A binder for this site has to cover exposed nonpolar side chains on a small helical surface while accommodating the acidic residues around them. The target is a bacterial carrier domain-containing protein, possibly a single domain of it, and the binder is a nanobody. All structures here are models, and every effect on binding is a prediction drawn from them.

Target sequence: MNNIETKCVQLFSKIMGVPAKSIGDHSSPDTIEEWDSLLHVELIANLEKTFSIQISPEEGIELEDFKSIVSIVENKLH

Starting nanobody: QVQLVESGGGLVQPGGSLRLSCVDSRSFSNVLYWNWYRQAPGKERELVAALAINGRTNYADSVKGRFTISRDNAKNTVYLQMRDLKPEDTAVYYCNLLLLGRRGDNPWGQGTQVTVSS

Computed backbone of the complex, before any changes:
């Protein structure tokens, strides 16, 4: 697990209120009951702040699982 | 089957004001963003304003300070208050919802015409 992914796991765990070890690539709103619309937008805001990146509303709806969250952060920092 | 209905468009002089309304008849519960888009003749549809479920707003640079997005939860209605209207604001205005969990299933309204002319 690289540095970006580690930070994403920690942030996701904090925002969603779930154990870090329960988070995998295919974790999604369908598999994590706590993951609702409010926490999704809060997660996006915290990703923007933590990594100094911007995520548009159109990009934000494409973050359908944890793998896509890590991917957008990696892409934005490249 | 109509899910979003826009209203409040019309003909207005430059410098005038209009308030657009969008009623969500389905009462969607998984909304991330309420948005207003516009499309002028011969141009691509563009995002004008977005309201996130946590209250954060985003505006296109061309409308900042002139347009305000807001929502009345009790009426399932999102508004676009447009002030200091200019001829370049002439377009069909569409409301749209961006929903958690299913990209591509996002509902769109049929649009309301705004025309700014002397």

Numbering runs sequentially along each chain and follows no antibody scheme. Each candidate is built from the reference, the best design so far, and compared with it.

The first candidate combines N58Y in CDR2 with D105E and N106T in CDR3. Asn58 and Asp105 have no steady contact, and Asn106 grazes the target's Ile61. Predicted affinity rises, and this becomes the reference. Tyr58 rests against the target's Pro57, while Glu105 and Thr106 make no lasting contact. Aromatic rings pair well with proline, a plausible source of the gain, though the three changes are not separated.

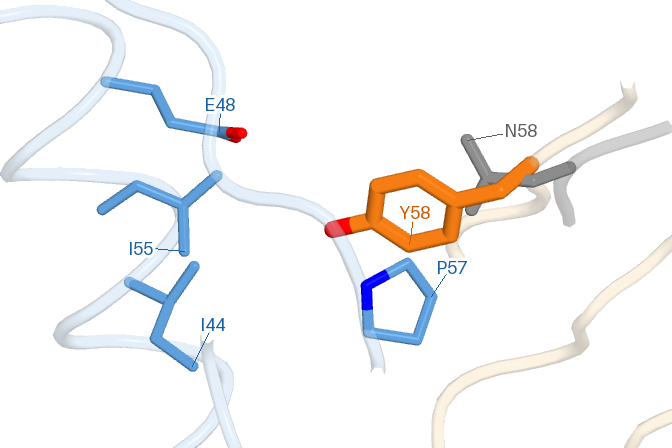
N58Y near target Ile44, Glu48, Ile55 and Pro57, with the old side chain gray, the new one orange and target residues blue. Each close-up shows one of several predicted models, with close polar atoms joined by dashes; a bond that most other predictions lack is treated as absent in the text.

R103P replaces a CDR3 arginine that pairs with the target's Glu64 in the starting model but has no steady partner in the reference. It is predicted to improve binding and is carried forward. Pro103 has no partner either, so contacts do not explain the gain.

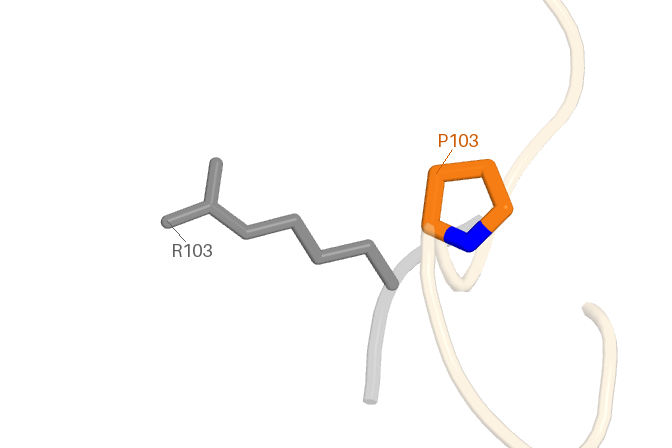
R103P, with no target residue close enough to draw.

L100T changes a CDR3 leucine lying against the target's Pro29, Asp36 and His40. Predicted affinity falls sharply, and the reference stands. Thr100 only brushes target Ser37, suggesting that a short, polar side chain cannot fill this space.

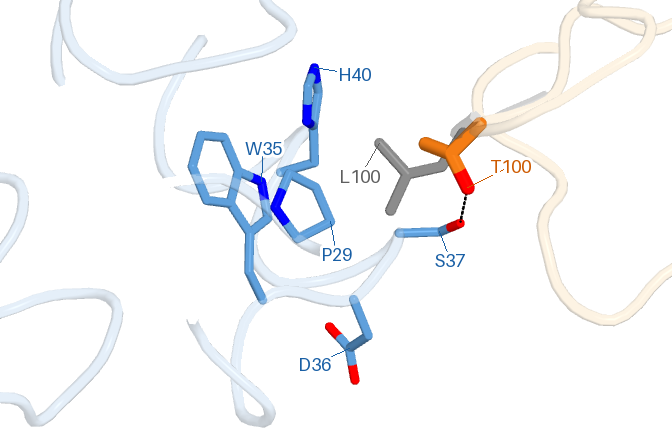
L100T beside target Pro29, Trp35, Asp36, Ser37 and His40.

L98K alters the CDR3 residue covering the target's Pro57 and Ile61. It is predicted to weaken binding and is set aside. Lys98 keeps only Ile61, although the nanobody's Asn54 gains a hydrogen bond to target Glu42. A charge is probably costly against this nonpolar patch.

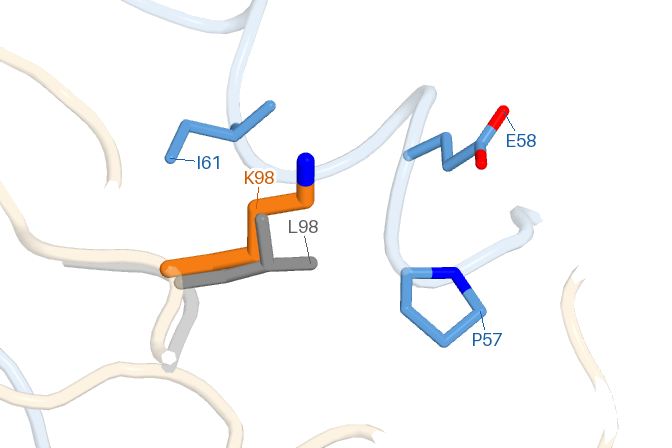
L98K beside target Pro57, Glu58 and Ile61.

Next come V31Q and L32S in CDR1, with N54F in CDR2. Val31 hydrogen-bonds through its backbone to target Ser37, Leu32 sits among target Ser37, His40, Val41 and Ile61, and Asn54 touches target Val41. The set is predicted to destabilize the complex severely and is dropped. The model finds no reliable placement for the nanobody. Losing the central leucine is a likely cause, but it is not isolated.

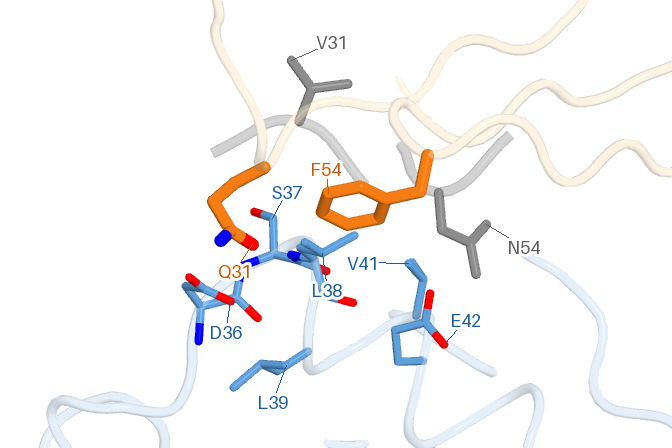
N54F and V31Q laid onto the earlier design's pose, near target Asp36, Ser37, Leu38, Val41 and Glu42.

L32Q, N54K and R56Y change the same leucine and asparagine, along with the CDR2 arginine that forms a salt bridge to target Glu48. Together they are predicted to impair binding greatly, and none is kept. The binding geometry is again uncertain, perhaps because a nonpolar anchor and a charge pair disappear at once.

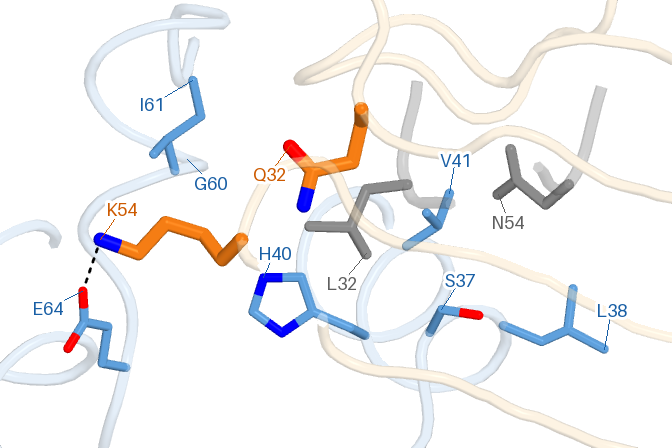
L32Q and N54K near target Ser37, Leu38, His40, Val41 and Ile61.

Another candidate carries I53P, Y58F and L100M. In CDR2, Ile53 touches target Ser37, Leu38 and Val41, and Tyr58 meets Pro57; Leu100 occupies its site by target Pro29 and His40. Predicted affinity falls, leaving the reference unchanged. Pro53 retains only Val41, Phe58 keeps Pro57, and Met100 trades His40 for Trp35 and Ser37. The nanobody's Asn30 also loses its backbone hydrogen bond to Ser37. Poorer fit around that serine may outweigh a new bond from the nanobody's Asn54 to the Val41 backbone.

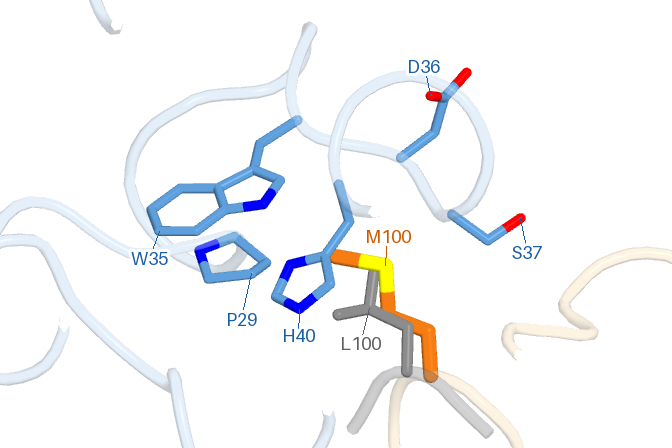
L100M beside target Pro29, Trp35, Asp36, Ser37 and His40.

Y33R, A50P and L99F span all three CDRs. Tyr33 contacts target Val41 and Pro57, Ala50 also meets Pro57, and Leu99 skims target Ile61. The combination is predicted to weaken binding drastically and is discarded. No dependable pose emerges. Charge on a nonpolar surface or a backbone distorted by proline could each be responsible.

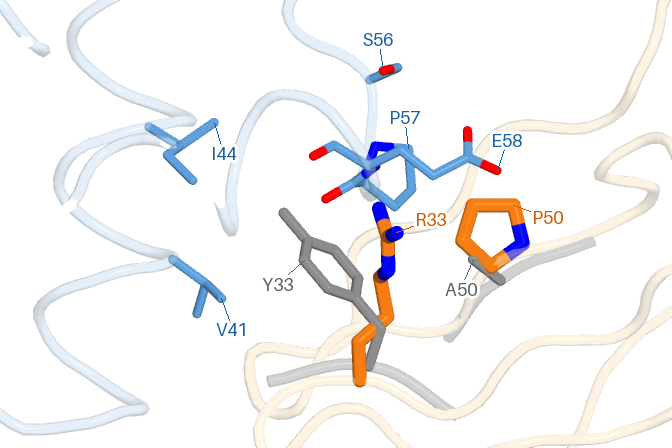
Y33R and A50P laid onto the earlier design's pose, near target Val41, Ile44, Pro57 and Glu58.

S29R, L98G and P103R follow. Ser29 in CDR1 lightly touches target Ser37, Leu98 covers target Pro57 and Ile61, and Pro103 has no steady contact. This candidate is predicted to strengthen binding and becomes the reference. Arg29 has no steady partner, while Gly98 and Arg103 just reach target Ile61 and Asp30, respectively. The nanobody's Tyr33 shifts from Val41 to Ile61, its Glu105 also meets Ile61, and its Asn54 bonds to Glu42. Glycine may make room for its neighbors, and the arginines may suit the acidic target, but neither effect is isolated.

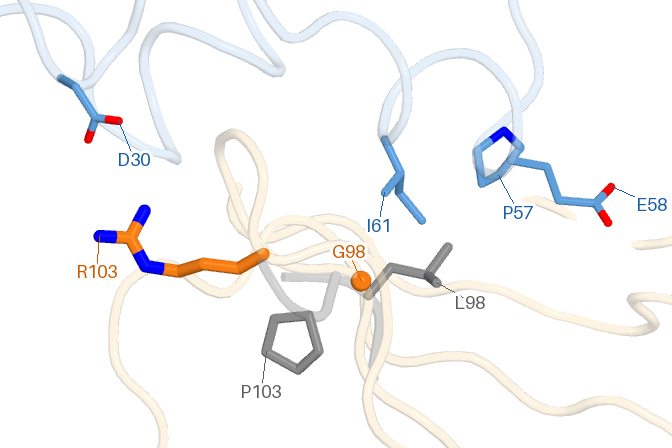
L98G and P103R near target Asp30, Pro57, Glu58 and Ile61.

Y33L replaces the CDR1 ring now lying against target Pro57 and Ile61. Predicted affinity falls steeply, so tyrosine stays. Leu33 touches both residues, but the nanobody's Leu32 loses Val41 and its Asn54 loses the Glu42 bond. The broad ring probably helps seat the surrounding loops in a way leucine cannot.

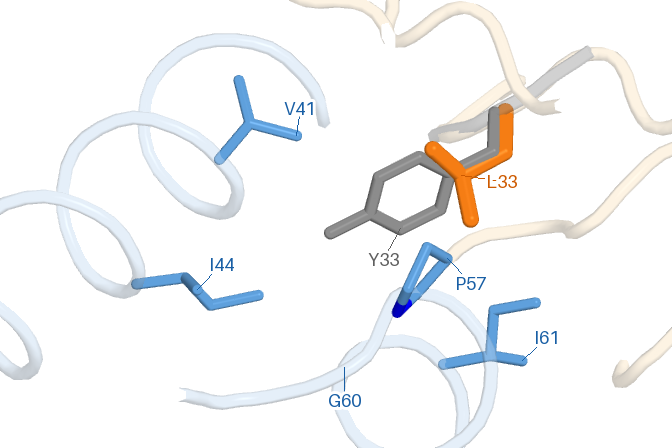
Y33L beside target Val41, Ile44, Pro57, Gly60 and Ile61.

Y58R, L100K and G101K add positive charge. Tyr58 rests on target Pro57, Leu100 contacts target Pro29, Trp35, Asp36 and His40, and Gly101 grazes target Pro29, Ile61 and Glu64. They are predicted to destabilize the complex greatly and are not retained. The nanobody cannot be placed with confidence, suggesting that charge is no replacement for nonpolar fit, even on an acidic target.

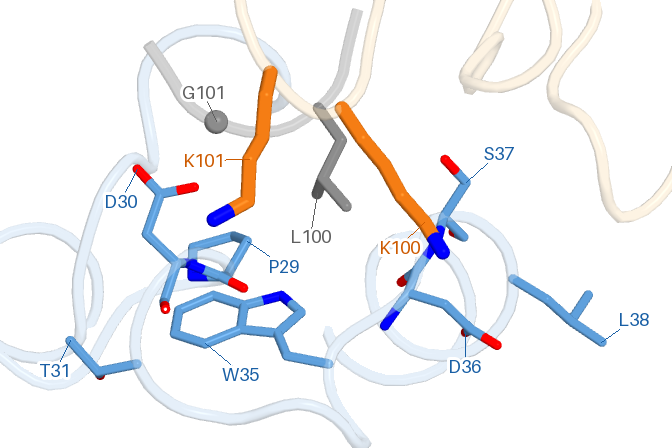
L100K and G101K laid onto the earlier design's pose, near target Pro29, Asp30, Trp35, Asp36 and Ser37.

With N30R, Y58I and E105N, the affected contacts are Asn30's backbone bond to target Ser37, Tyr58 against target Pro57, and Glu105 against target Ile61. The loss in predicted affinity is large, and the reference holds. All these contacts survive, and Arg30 adds a salt bridge to target Asp30, but the nanobody's framework Leu47 loses target Glu58. Removing the ring at 58 may matter, though the contacts explain little.

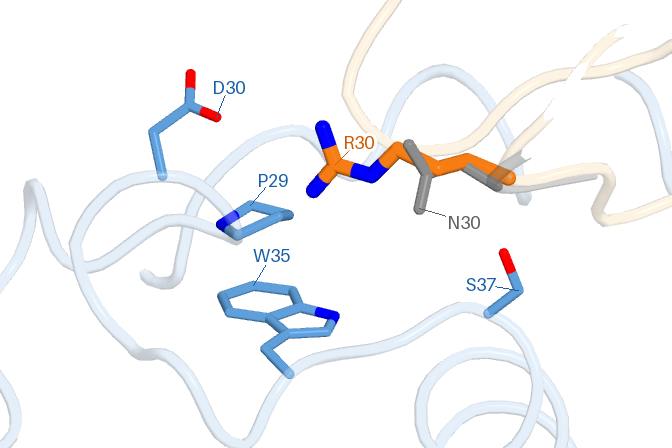
N30R near target Pro29, Asp30, Trp35 and Ser37.

R102K exchanges a CDR3 arginine lying against target Glu64. Predicted affinity is essentially unchanged, and arginine remains. Lys102 touches Glu64 more lightly, so the shared positive charge may be sufficient.

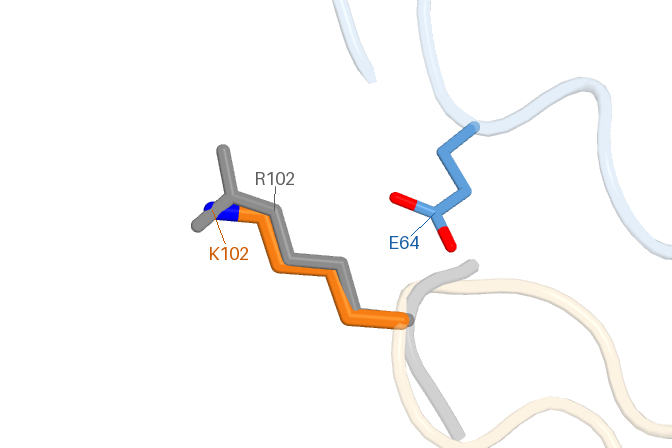
R102K beside target Glu64.

R56F, L100F and R103K alter the salt bridge to target Glu48, the leucine by target Pro29 and Trp35, and a glancing contact with target Asp30. The trio is predicted to impair binding and is left behind. Phe56 meets target Ala45, Phe100 extends to Ser37, and Lys103 has no steady partner. The nanobody's Tyr37 gains a hydrogen bond to Glu58, but its Asn30 and Val31 lose their backbone bonds to Ser37. Crowding by Phe100 and the missing salt bridge are both plausible costs.

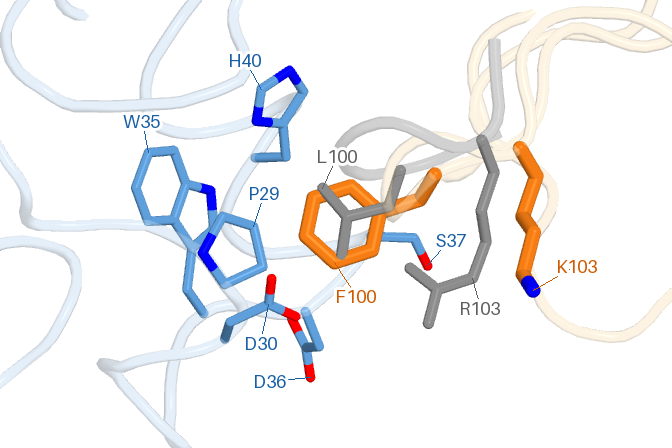
L100F and R103K near target Pro29, Asp30, Trp35, Asp36, Ser37 and His40.

L32Q returns alongside A50S and R102Y. Leu32 contacts target Ser37, His40, Val41 and Ile61, Ala50 meets target Pro57, and Arg102 meets target Glu64. Predicted affinity falls heavily, and the reference is kept. Gln32 hydrogen-bonds to His40 but gives up Val41 and Ile61; Ser50 keeps Pro57, and Tyr102 loses Glu64. The polar bond probably cannot repay the lost nonpolar contact, although the other substitutions may contribute.

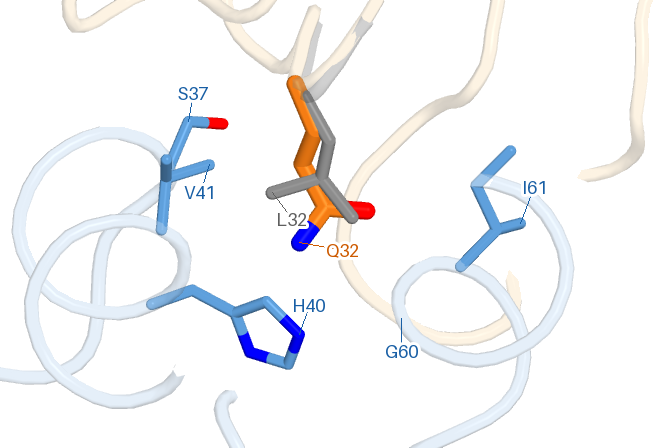
L32Q beside target Ser37, His40, Val41, Gly60 and Ile61.

G98L, L99F and G101D enlarge CDR3 residues that all skim target Ile61, with Gly101 also near target Pro29 and Glu64. They are predicted to weaken binding substantially and are dropped. Leu98 contacts Ile61, Phe99 still only grazes it, Asp101 has no steady partner, and the nanobody's Glu105 loses Ile61. Bulk may reshape the loop, and aspartate may be repelled by the target's acids.

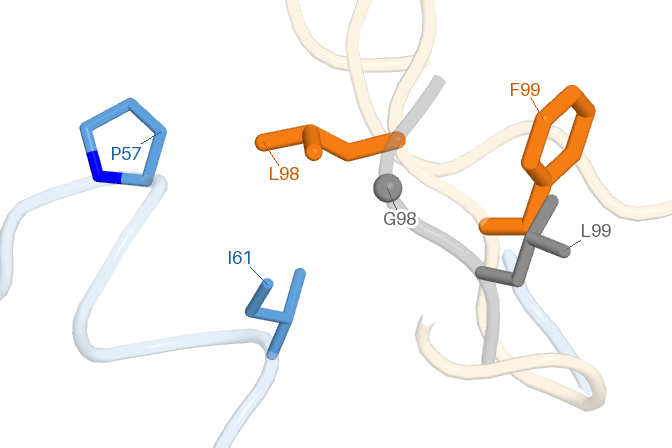
G98L and L99F near target Pro57 and Ile61.

R29S and G98L restore starting residues, joined by E105L. Arg29 has no steady contact, Gly98 brushes target Ile61, and Glu105 lies against it. The candidate is predicted to destabilize the complex and is not adopted. Ser29 has no steady partner. Both new leucines reach Ile61, but the nanobody's Leu32 and Tyr33 lose it, suggesting that bulk in CDR3 displaces CDR1.

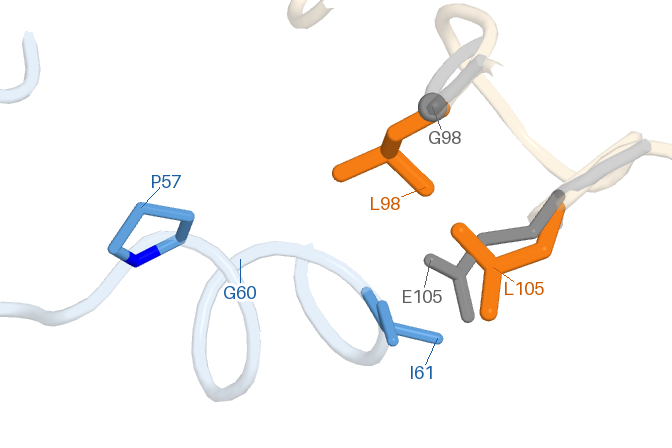
G98L and E105L near target Pro57, Gly60 and Ile61.

Y58F removes the hydroxyl from the ring against target Pro57. Predicted binding stays about level, and tyrosine is retained. Phe58 keeps the contact, implying that the ring matters more than its hydroxyl. The nanobody's Asn54 loses its Glu42 bond with little apparent cost.

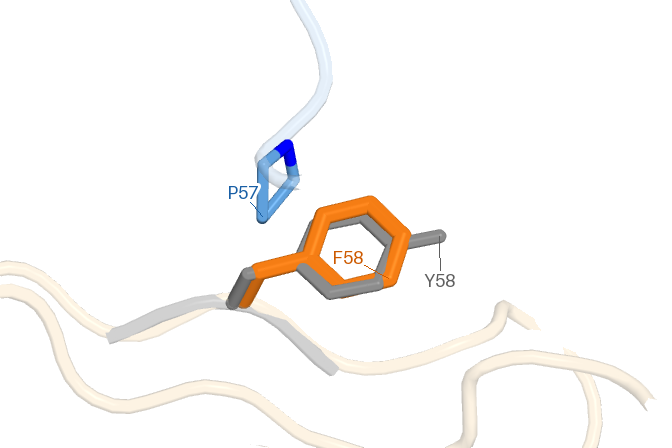
Y58F beside target Pro57.

The best design is the reference established by S29R, L98G and P103R. It differs from the start by S29R, N58Y, L98G, D105E and N106T, with position 103 back at arginine. It has a confidently modeled interface and is predicted to bind far better than the starting nanobody.

Final nanobody: QVQLVESGGGLVQPGGSLRLSCVDSRSFRNVLYWNWYRQAPGKERELVAALAINGRTYYADSVKGRFTISRDNAKNTVYLQMRDLKPEDTAVYYCNLGLLGRRGETPWGQGTQVTVSS

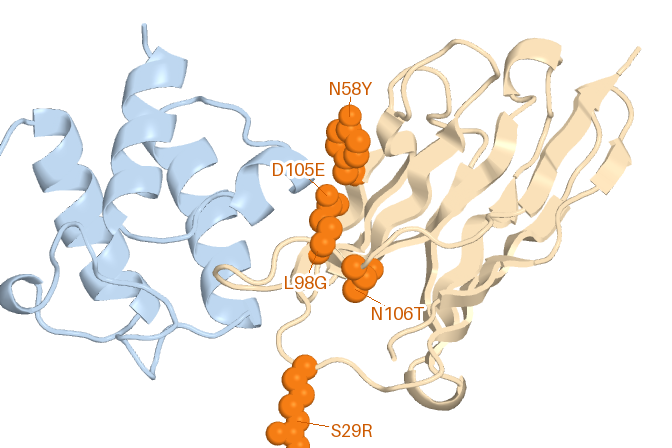
The final complex, with the target pale blue, the nanobody pale orange and side chains that differ from the start as orange spheres.

The predictions favor a closely fitted nonpolar center. Single substitutions most clearly support the nanobody's Tyr33 against target Pro57 and Ile61, and its Leu100 against target Pro29, Trp35, Asp36 and His40. Combined changes also point to leucine at nanobody position 32, over target Val41 and Ile61, and to an aromatic ring at 58, where tyrosine and phenylalanine fare alike. Glycine appears to suit 98 by leaving Ile61 accessible.

Around that center, the favored models keep CDR1's backbone bonds to target Ser37, the nanobody's Arg56 paired with target Glu48, and arginine or lysine at 102 near target Glu64. The predictions argue against polar or charged replacements in the nonpolar center and against extra bulk in CDR3. A new hydrogen bond or salt bridge is not, by itself, a sign of better predicted binding.